Biochemist: Which surface does this minibinder cover on its target, a nucleotidyltransferase from Leptospira?

The target sequence, possibly a single domain, is MTFAQIQSALSAHKNEIIALGVEELYLFGSVLREENNLNSDVDILVKFRSGKKNFDNFMDLYFQLEEILNTKVDLLTEDSISDEFKNSIMAEVLHL

The 85-residue starting binder is MSPETRNKLKRIYAEMKENSIPAAKSVGQFERSVAKRKELIAEVKELARKNPQDSIILDNFVKFAEESFAKDTAEKKEEIRRGLN

Predicted structure:
């Protein structure tokens, strides 16, 4: 899947995603570099709204993203990565 | 993530919801929910060990589950101490 295809699919499910407390989603990794294929994982970084970062919302979001994209997803939170790692990757905001 | 691994993770998640620490109505239920949560977290850790291709996402699940467990346990202990069962 391309960035545009991923963005289109997620935008079509905007209300469901926002209901889980998502503030922003970022795409990174091979999809952003256009190195992925149909079997590659989609690497997504999530920022939750204040008070919405919890286990239930993270798990529900993960399962929903896999269903929407019909592919393997790697889901990380913004606070689970170092600033150095954040600075070393390219990421694009997925506009919901 | 393979369908088999995904289904195991879904079951583990469902069991965590069934054994909610904040929802415990007695000290006994609290203790059983704590013990069950430890078992379920150990299951995800084992799942990550057996499935290195999925270890990044499974380890992140463990991180969130352990954070939730610590927070919920501490809050429930304080509630019990104050007699707000």
């Amino acid at each position: 899947m391309t960035f545009a295809q991923i963005q289109s699919a997620l935008s079509a499910h905007k209300n469901e995603i926002i209901a889980l407390g998502v503030e922003e989603l970022y795409l990174f990794g091979s999809v952003l570099r256009e190195e992925n294929n149909l079997n590659s994982d989609v690497d997504i970084l999530v920022k939750f709204r204040s008070g919405k970062k919890n286990f239930d919302n993270f798990m529900d979001l993960y399962f929903q993203l896999e269903e929407i994209l019909n592919t393997k997803v790697d889901l990380l939170t913004e606070d689970s990565i170092s600033d150095e790692f954040k600075n070393s990757i390219m990421a694009e905001v997925l506009h919901l | 993530m393979s369908p088999e691994t995904r289904n195991k993770l879904k079951r583990i998640y469902a069991e965590m919801k069934e054994n909610s620490i904040p929802a415990a109505k007695s000290v006994g239920q609290f203790e059983r929910s704590v013990a069950k949560r430890k078992e379920l977290i150990a299951e995800v850790k084992e799942l990550a060990r057996k499935n290195p291709q999925d270890s990044i996402i499974l380890d992140n699940f463990v991180k969130f589950a352990e954070e939730s467990f610590a927070k919920d346990t501490a809050e429930k202990k304080e509630e019990i101490r104050r007699g707000l069962n």

Structural biologist: It covers a largely helical patch, where the target's Phe55, Phe58, Met59, Tyr62 and Phe63 form a hydrophobic surface bordered by charged residues and a strand. The binder's first and third helices lie against it. Every structure and binding effect we discuss is a model's prediction, not an experimental finding.

Biochemist: Let's compare each design with the best so far, the template. The binder's Phe64, on helix 3, touches target Lys53, Asn54, Phe55, Phe58 and Thr77. I need something at least as good as the template. Does Phe64Ala clear that bar?

Structural biologist: No, it is predicted to fall short. The binder can't be placed reliably, so the new contacts are unknown. Alanine probably leaves too much space unfilled.

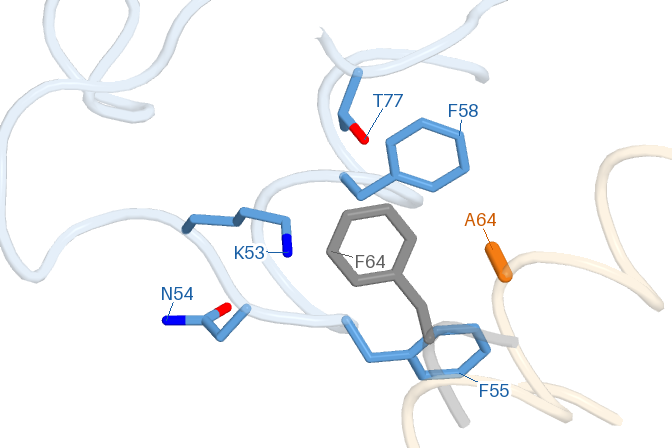
Phe64Ala is shown with the old side chain in gray, the new in orange, and target Lys53, Asn54, Phe55, Phe58 and Thr77 in blue. The close-ups each come from a single predicted structure, whose polar contacts are dashed; a bond that most other predictions lack is treated as absent in the text.

Biochemist: Binder Tyr13, on helix 1, lies against target Phe55, Met59 and Phe63 and hydrogen-bonds to Asp60 and the Asp56 backbone. Binder Lys63, on helix 3, grazes target Asp79 and Ser80. Does Tyr13Ile + Lys63Tyr strengthen the hold?

Structural biologist: No, predicted binding stays roughly where it was. Isoleucine keeps only target Met59 and Phe63, while the new tyrosine rests on Asp79 and Ser80. The substitutions may offset each other, or both may matter little.

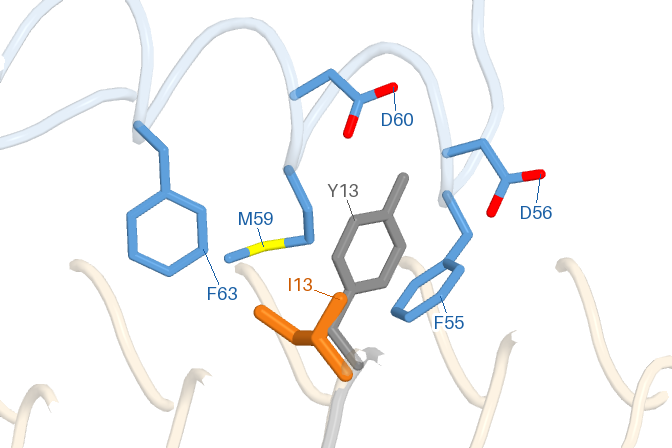
Tyr13Ile is shown beside target Phe55, Asp56, Met59, Asp60 and Phe63.

Biochemist: Does Lys63Ile alone, replacing that light touch on target Asp79 and Ser80, reduce binding?

Structural biologist: No, modelled binding holds. Isoleucine makes no lasting contact, which suggests the lysine contributes little.

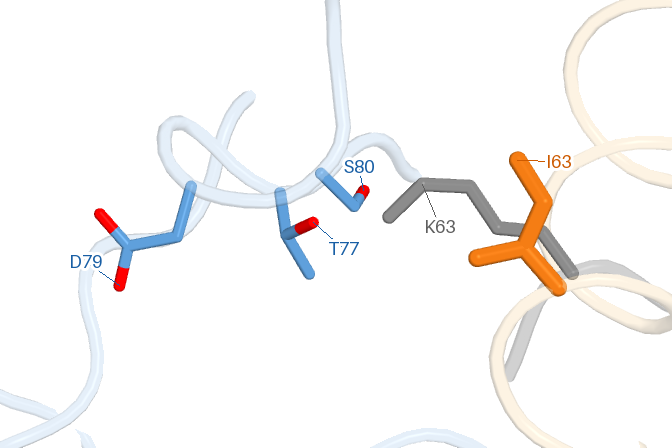
Lys63Ile is shown with target Thr77, Asp79 and Ser80.

Biochemist: Binder Phe61, on helix 3, leans on target Met59. Should I prioritize Phe61Met when choosing what to make?

Structural biologist: Yes, predicted binding rises sharply, and this becomes the template. Methionine reaches target Tyr62 as well as Met59. In a binder loop, the Gln53 backbone gains a hydrogen bond to target Lys72, and Asp54 forms a salt bridge with that lysine. A flexible chain probably fits where the rigid ring is awkward, letting the binder settle.

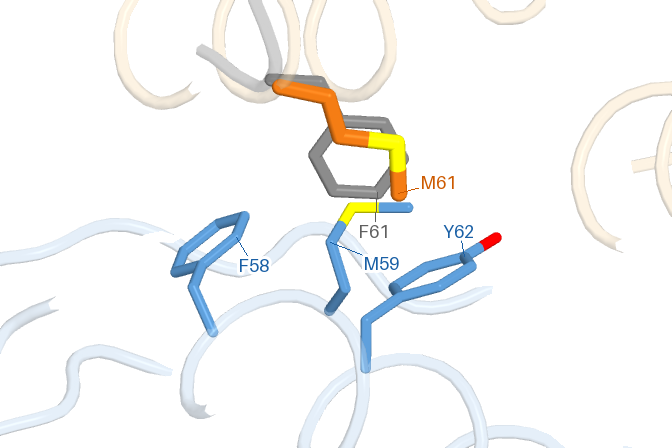
Phe61Met is shown against target Phe58, Met59 and Tyr62.

Biochemist: Binder Phe64 still sits among target Lys53, Asn54, Phe55, Phe58 and Thr77. Does Phe64Trp reduce affinity?

Structural biologist: Yes, computed affinity seems to decrease. Tryptophan touches the same residues, so the contacts don't explain the loss. Its larger ring may crowd the site.

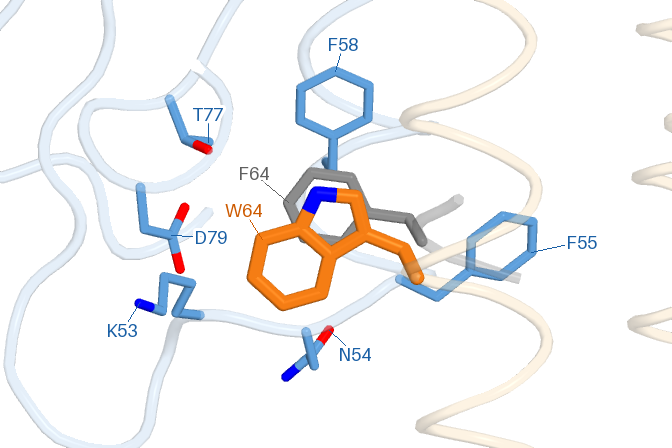
Phe64Trp is shown among target Lys53, Asn54, Phe55, Phe58 and Thr77.

Biochemist: Binder Lys63 only skims target Asp79 and Ser80. Is Lys63Gln at least as good as the template?

Structural biologist: Yes, it is expected to match it. Glutamine just brushes target Asp79, consistent with a tolerant position at the rim. As with every tie, the template stays.

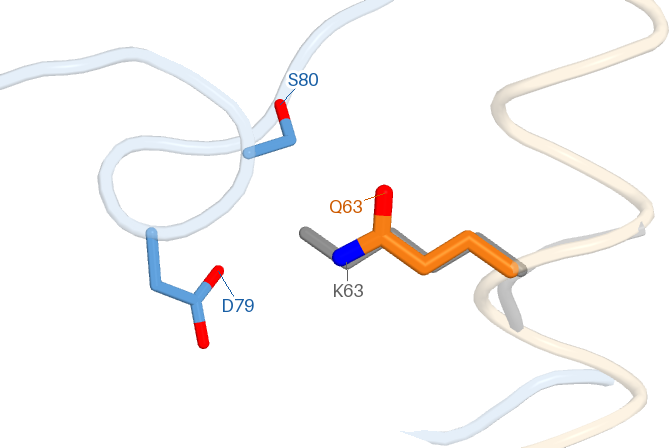
Lys63Gln is shown near target Asp79 and Ser80.

Biochemist: On helix 1, binder Arg6 forms a salt bridge with target Glu66, and binder Leu9 touches target Met59 and Phe63. Does Arg6Tyr + Leu9Trp tighten the grip?

Structural biologist: No, predicted binding is about the same. Tyrosine lies against target Tyr62, Phe63 and Glu66, and tryptophan against Phe55 and Met59. Binder Ser68 also meets target Phe55. However, the salt bridge goes, as do binder Tyr13's packing against target Asp56 and binder Gln53's bond to target Lys72. Gains and losses may cancel.

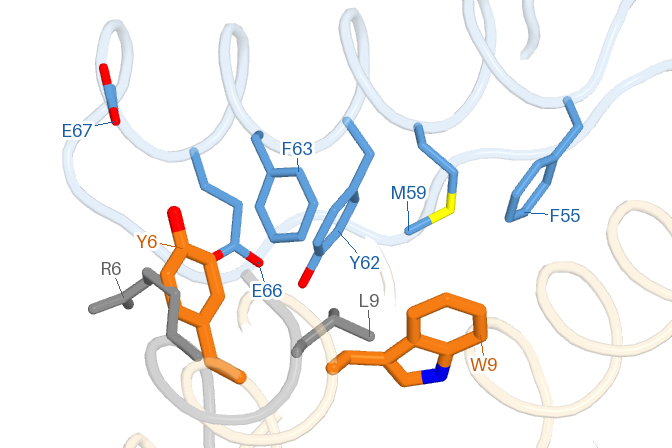
Arg6Tyr + Leu9Trp is shown with target Phe55, Met59, Tyr62, Phe63 and Glu66.

Biochemist: Binder Ala65, on helix 3, touches target Phe55. Does Ala65Ile reduce binding?

Structural biologist: Yes, the predicted loss is large. Isoleucine still touches that ring, but binder Leu9 loses target Met59. There is probably too little room for a branched side chain, which may wedge the partners apart.

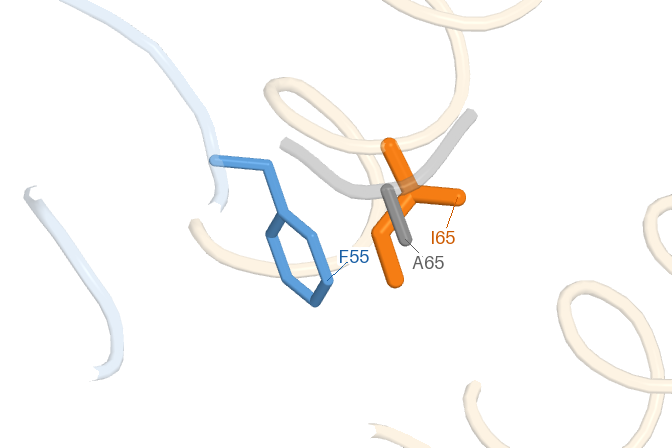
Ala65Ile is shown next to target Phe55.

Biochemist: Binder Val44, on helix 2, has no consistent target contact, while binder Phe64 meets target Lys53, Asn54, Phe55, Phe58 and Thr77. Should I prioritize Val44Leu + Phe64Val?

Structural biologist: Yes, modelled binding rises, and both substitutions enter the template. Leucine reaches target Phe55, and valine keeps Phe55 and Phe58. Binder Ser68 hydrogen-bonds to the target's Phe55 backbone, and binder Glu67 forms a salt bridge with target Lys53, though it also nears the like-charged Asp79. Valine may let helix 3 sit closer while retaining hydrophobic bulk that alanine lacks, but neither substitution can be credited alone.

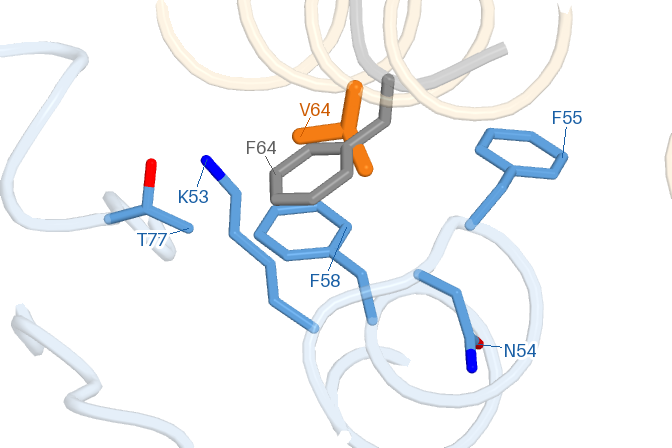
Phe64Val is shown among target Lys53, Asn54, Phe55, Phe58 and Thr77.

Biochemist: Binder Met16, on helix 1, touches target Phe55, and binder Ser68, on helix 3, bonds to that residue's backbone. Does Met16Trp + Ser68Val lower affinity?

Structural biologist: No, computed affinity seems steady. Tryptophan keeps target Phe55 and hydrogen-bonds to Asp56, while valine gives up the backbone bond and touches target Asn54. That looks like an even trade.

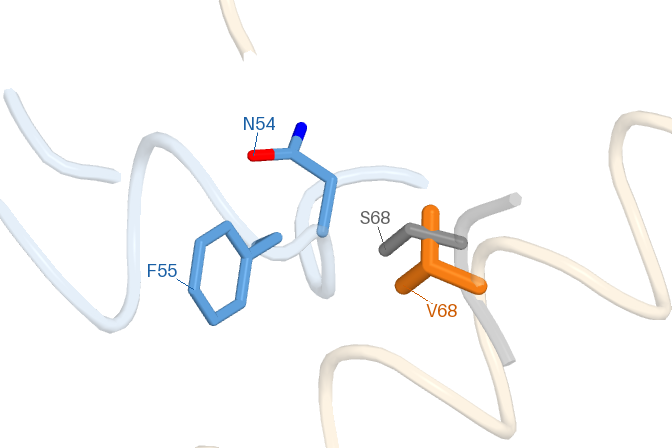
Ser68Val is shown beside target Asn54 and Phe55.

Biochemist: In this template, binder Lys63 hydrogen-bonds to the backbone of target Asp79. Does Lys63Ser at least equal the template?

Structural biologist: Yes, the prediction puts them level. Serine has no persistent contact, so that bond seems dispensable, perhaps because water competes for it.

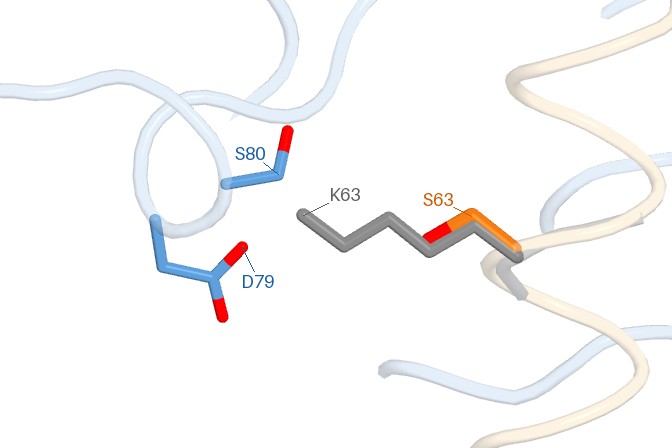
Lys63Ser is shown near target Asp79 and Ser80.

Biochemist: Binder Tyr13 retains its hydrophobic contacts and its bonds to target Asp56 and Asp60, and binder Met61 now touches target Phe58, Met59 and Tyr62. Does Tyr13Ile + Met61Ser strengthen binding?

Structural biologist: No, it is expected to stay roughly the same. Isoleucine touches target Phe55, Met59 and Phe63 without the hydrogen bonds, and serine keeps only Met59. Binder Ile57 loses target Leu75, and binder Val64 shifts from target Phe55 to Asn54. Binder Lys17 may compensate by meeting target Asp56 and forming a salt bridge with Asp60. The tolerance of serine hints that methionine's advantage comes partly from removing the ring.

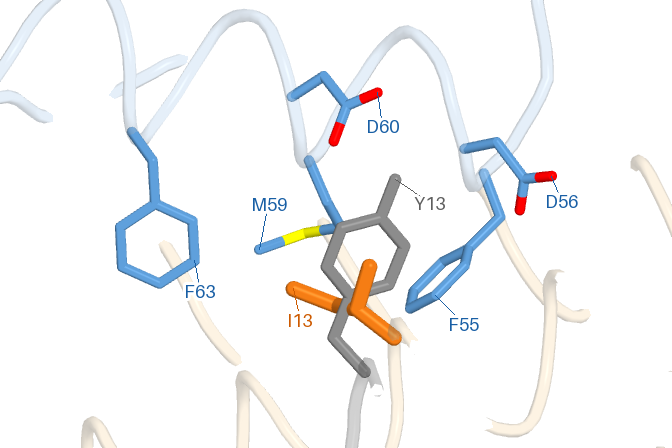
Tyr13Ile is shown with target Phe55, Asp56, Met59, Asp60 and Phe63.

Biochemist: Asp54, in the binder's loop, pairs with target Lys72. Does Asp54Gln reduce binding?

Structural biologist: Yes, predicted binding falls. Glutamine finds no stable partner, and binder Ile56 slides from target Asp74 to Leu76. Losing the negative charge opposite the lysine is the likely cause.

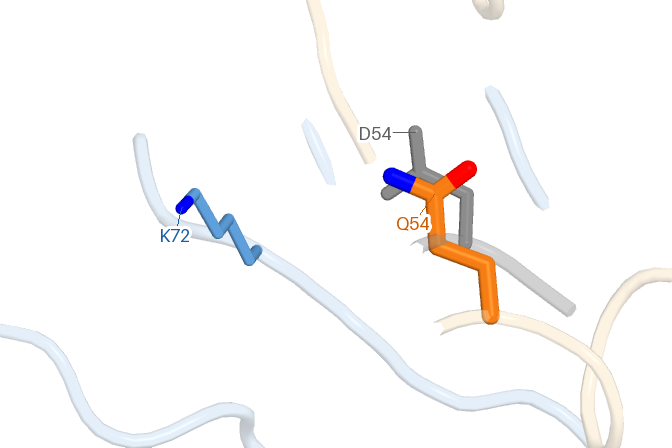
Asp54Gln is shown with target Lys72.

Biochemist: Binder Asn60, on helix 3, hydrogen-bonds to the backbone of target Leu75 and touches Leu76. Does Asn60Glu deserve priority?

Structural biologist: Yes, computed binding rises, making this the template. Glutamate lies against target Phe58 and Leu76 and hydrogen-bonds to Ser80 and to both the backbone and side chain of Thr77. Its extra length probably brings the carboxylate, a good acceptor, within reach of those donors.

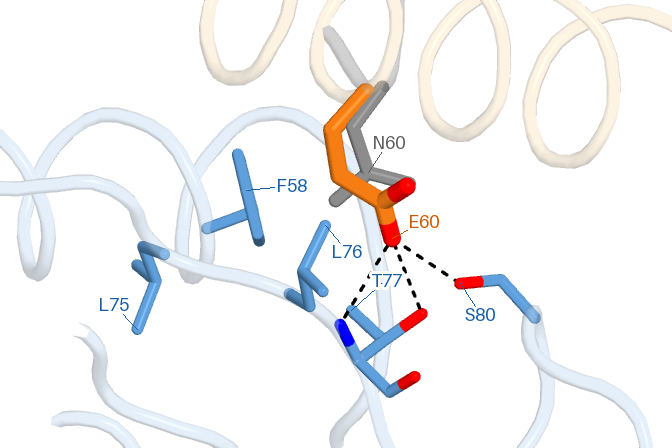
Asn60Glu is shown with target Phe58, Leu75, Leu76, Thr77 and Ser80.

Biochemist: Binder Tyr13 still spans target Phe55, Asp56, Met59, Asp60 and Phe63, and binder Val64 touches target Lys53, Phe55 and Phe58. Does Tyr13Val + Val64Phe reduce affinity?

Structural biologist: Yes, modelled affinity seems to drop steeply. The new valine keeps the hydrophobic partners but loses tyrosine's hydrogen bonds, and phenylalanine adds target Asn54 and Thr77. Binder Lys17 again engages target Asp56 and Asp60, but binder Met61 loses target Phe58, and binder Glu67 loses its bridge to target Lys53. The ring may lift helix 3, though either substitution could contribute.

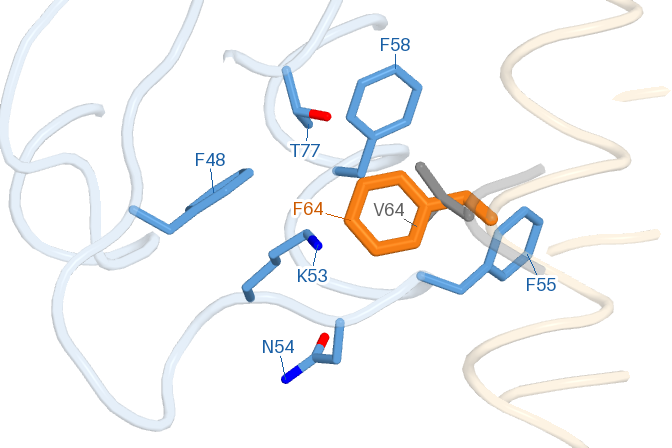
Val64Phe is shown among target Phe48, Lys53, Asn54, Phe55, Phe58 and Thr77.

Biochemist: Binder Met16 still rests on target Phe55, and binder Ser68 bonds to that residue's backbone. Does Met16Arg + Ser68Gln meet the template's standard?

Structural biologist: Yes, it is predicted to match it. Arginine keeps target Phe55 and adds a salt bridge with Asp56. Glutamine preserves the backbone bond and touches target Asn54 and Phe55. Binder Leu44 loses target Phe55, which may offset those gains.

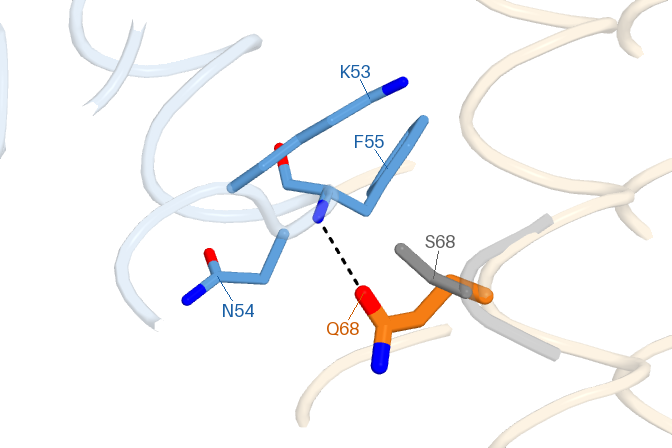
Ser68Gln is shown beside target Lys53, Asn54 and Phe55.

Biochemist: Which design ranks best overall?

Structural biologist: The one carrying Val44Leu + Asn60Glu + Phe61Met + Phe64Val. It is predicted to bind far better than the start, and its interface is modelled with confidence.

Its sequence is MSPETRNKLKRIYAEMKENSIPAAKSVGQFERSVAKRKELIAELKELARKNPQDSIILDEMVKVAEESFAKDTAEKKEEIRRGLN

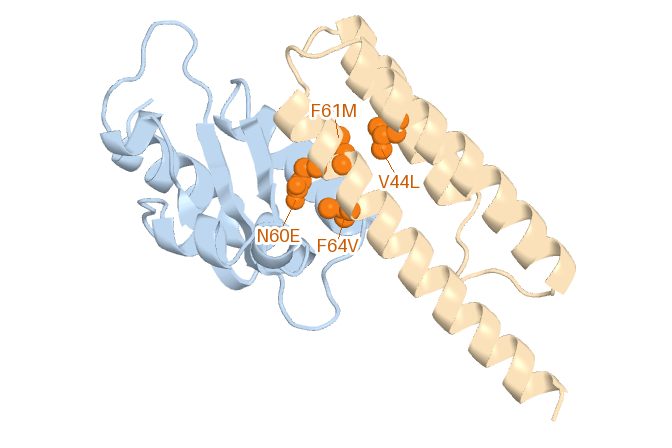
The whole final complex is shown with the target in pale blue, the binder in pale orange, and side chains that differ from the start as orange spheres.

Biochemist: So what does this target want from a binder?

Structural biologist: The predictions favor well-fitted hydrophobic side chains over the target's Phe55, Phe58, Met59 and Tyr62. On the binder, that means flexible methionine at 61, small alanine at 65, and valine at 64 together with leucine at 44. Binder Leu9, Tyr13 and Ile57 complete the cover, although isoleucine at 13 is tolerated in the combinations tried.

At the edge, they favor acidic binder residues: Asp54 facing target Lys72, and Glu60 reaching target Thr77 and Ser80. Binder position 63 accepts varied side chains, and the paired changes at 6 and 9 or at 16 and 68 bring no predicted gain.

They argue against phenylalanine at binder position 61, isoleucine at 65, alanine or tryptophan at 64, valine at 13 combined with phenylalanine at 64, and removing the charge at 54. Throughout, fit and well-placed polar groups appear to matter more than added bulk.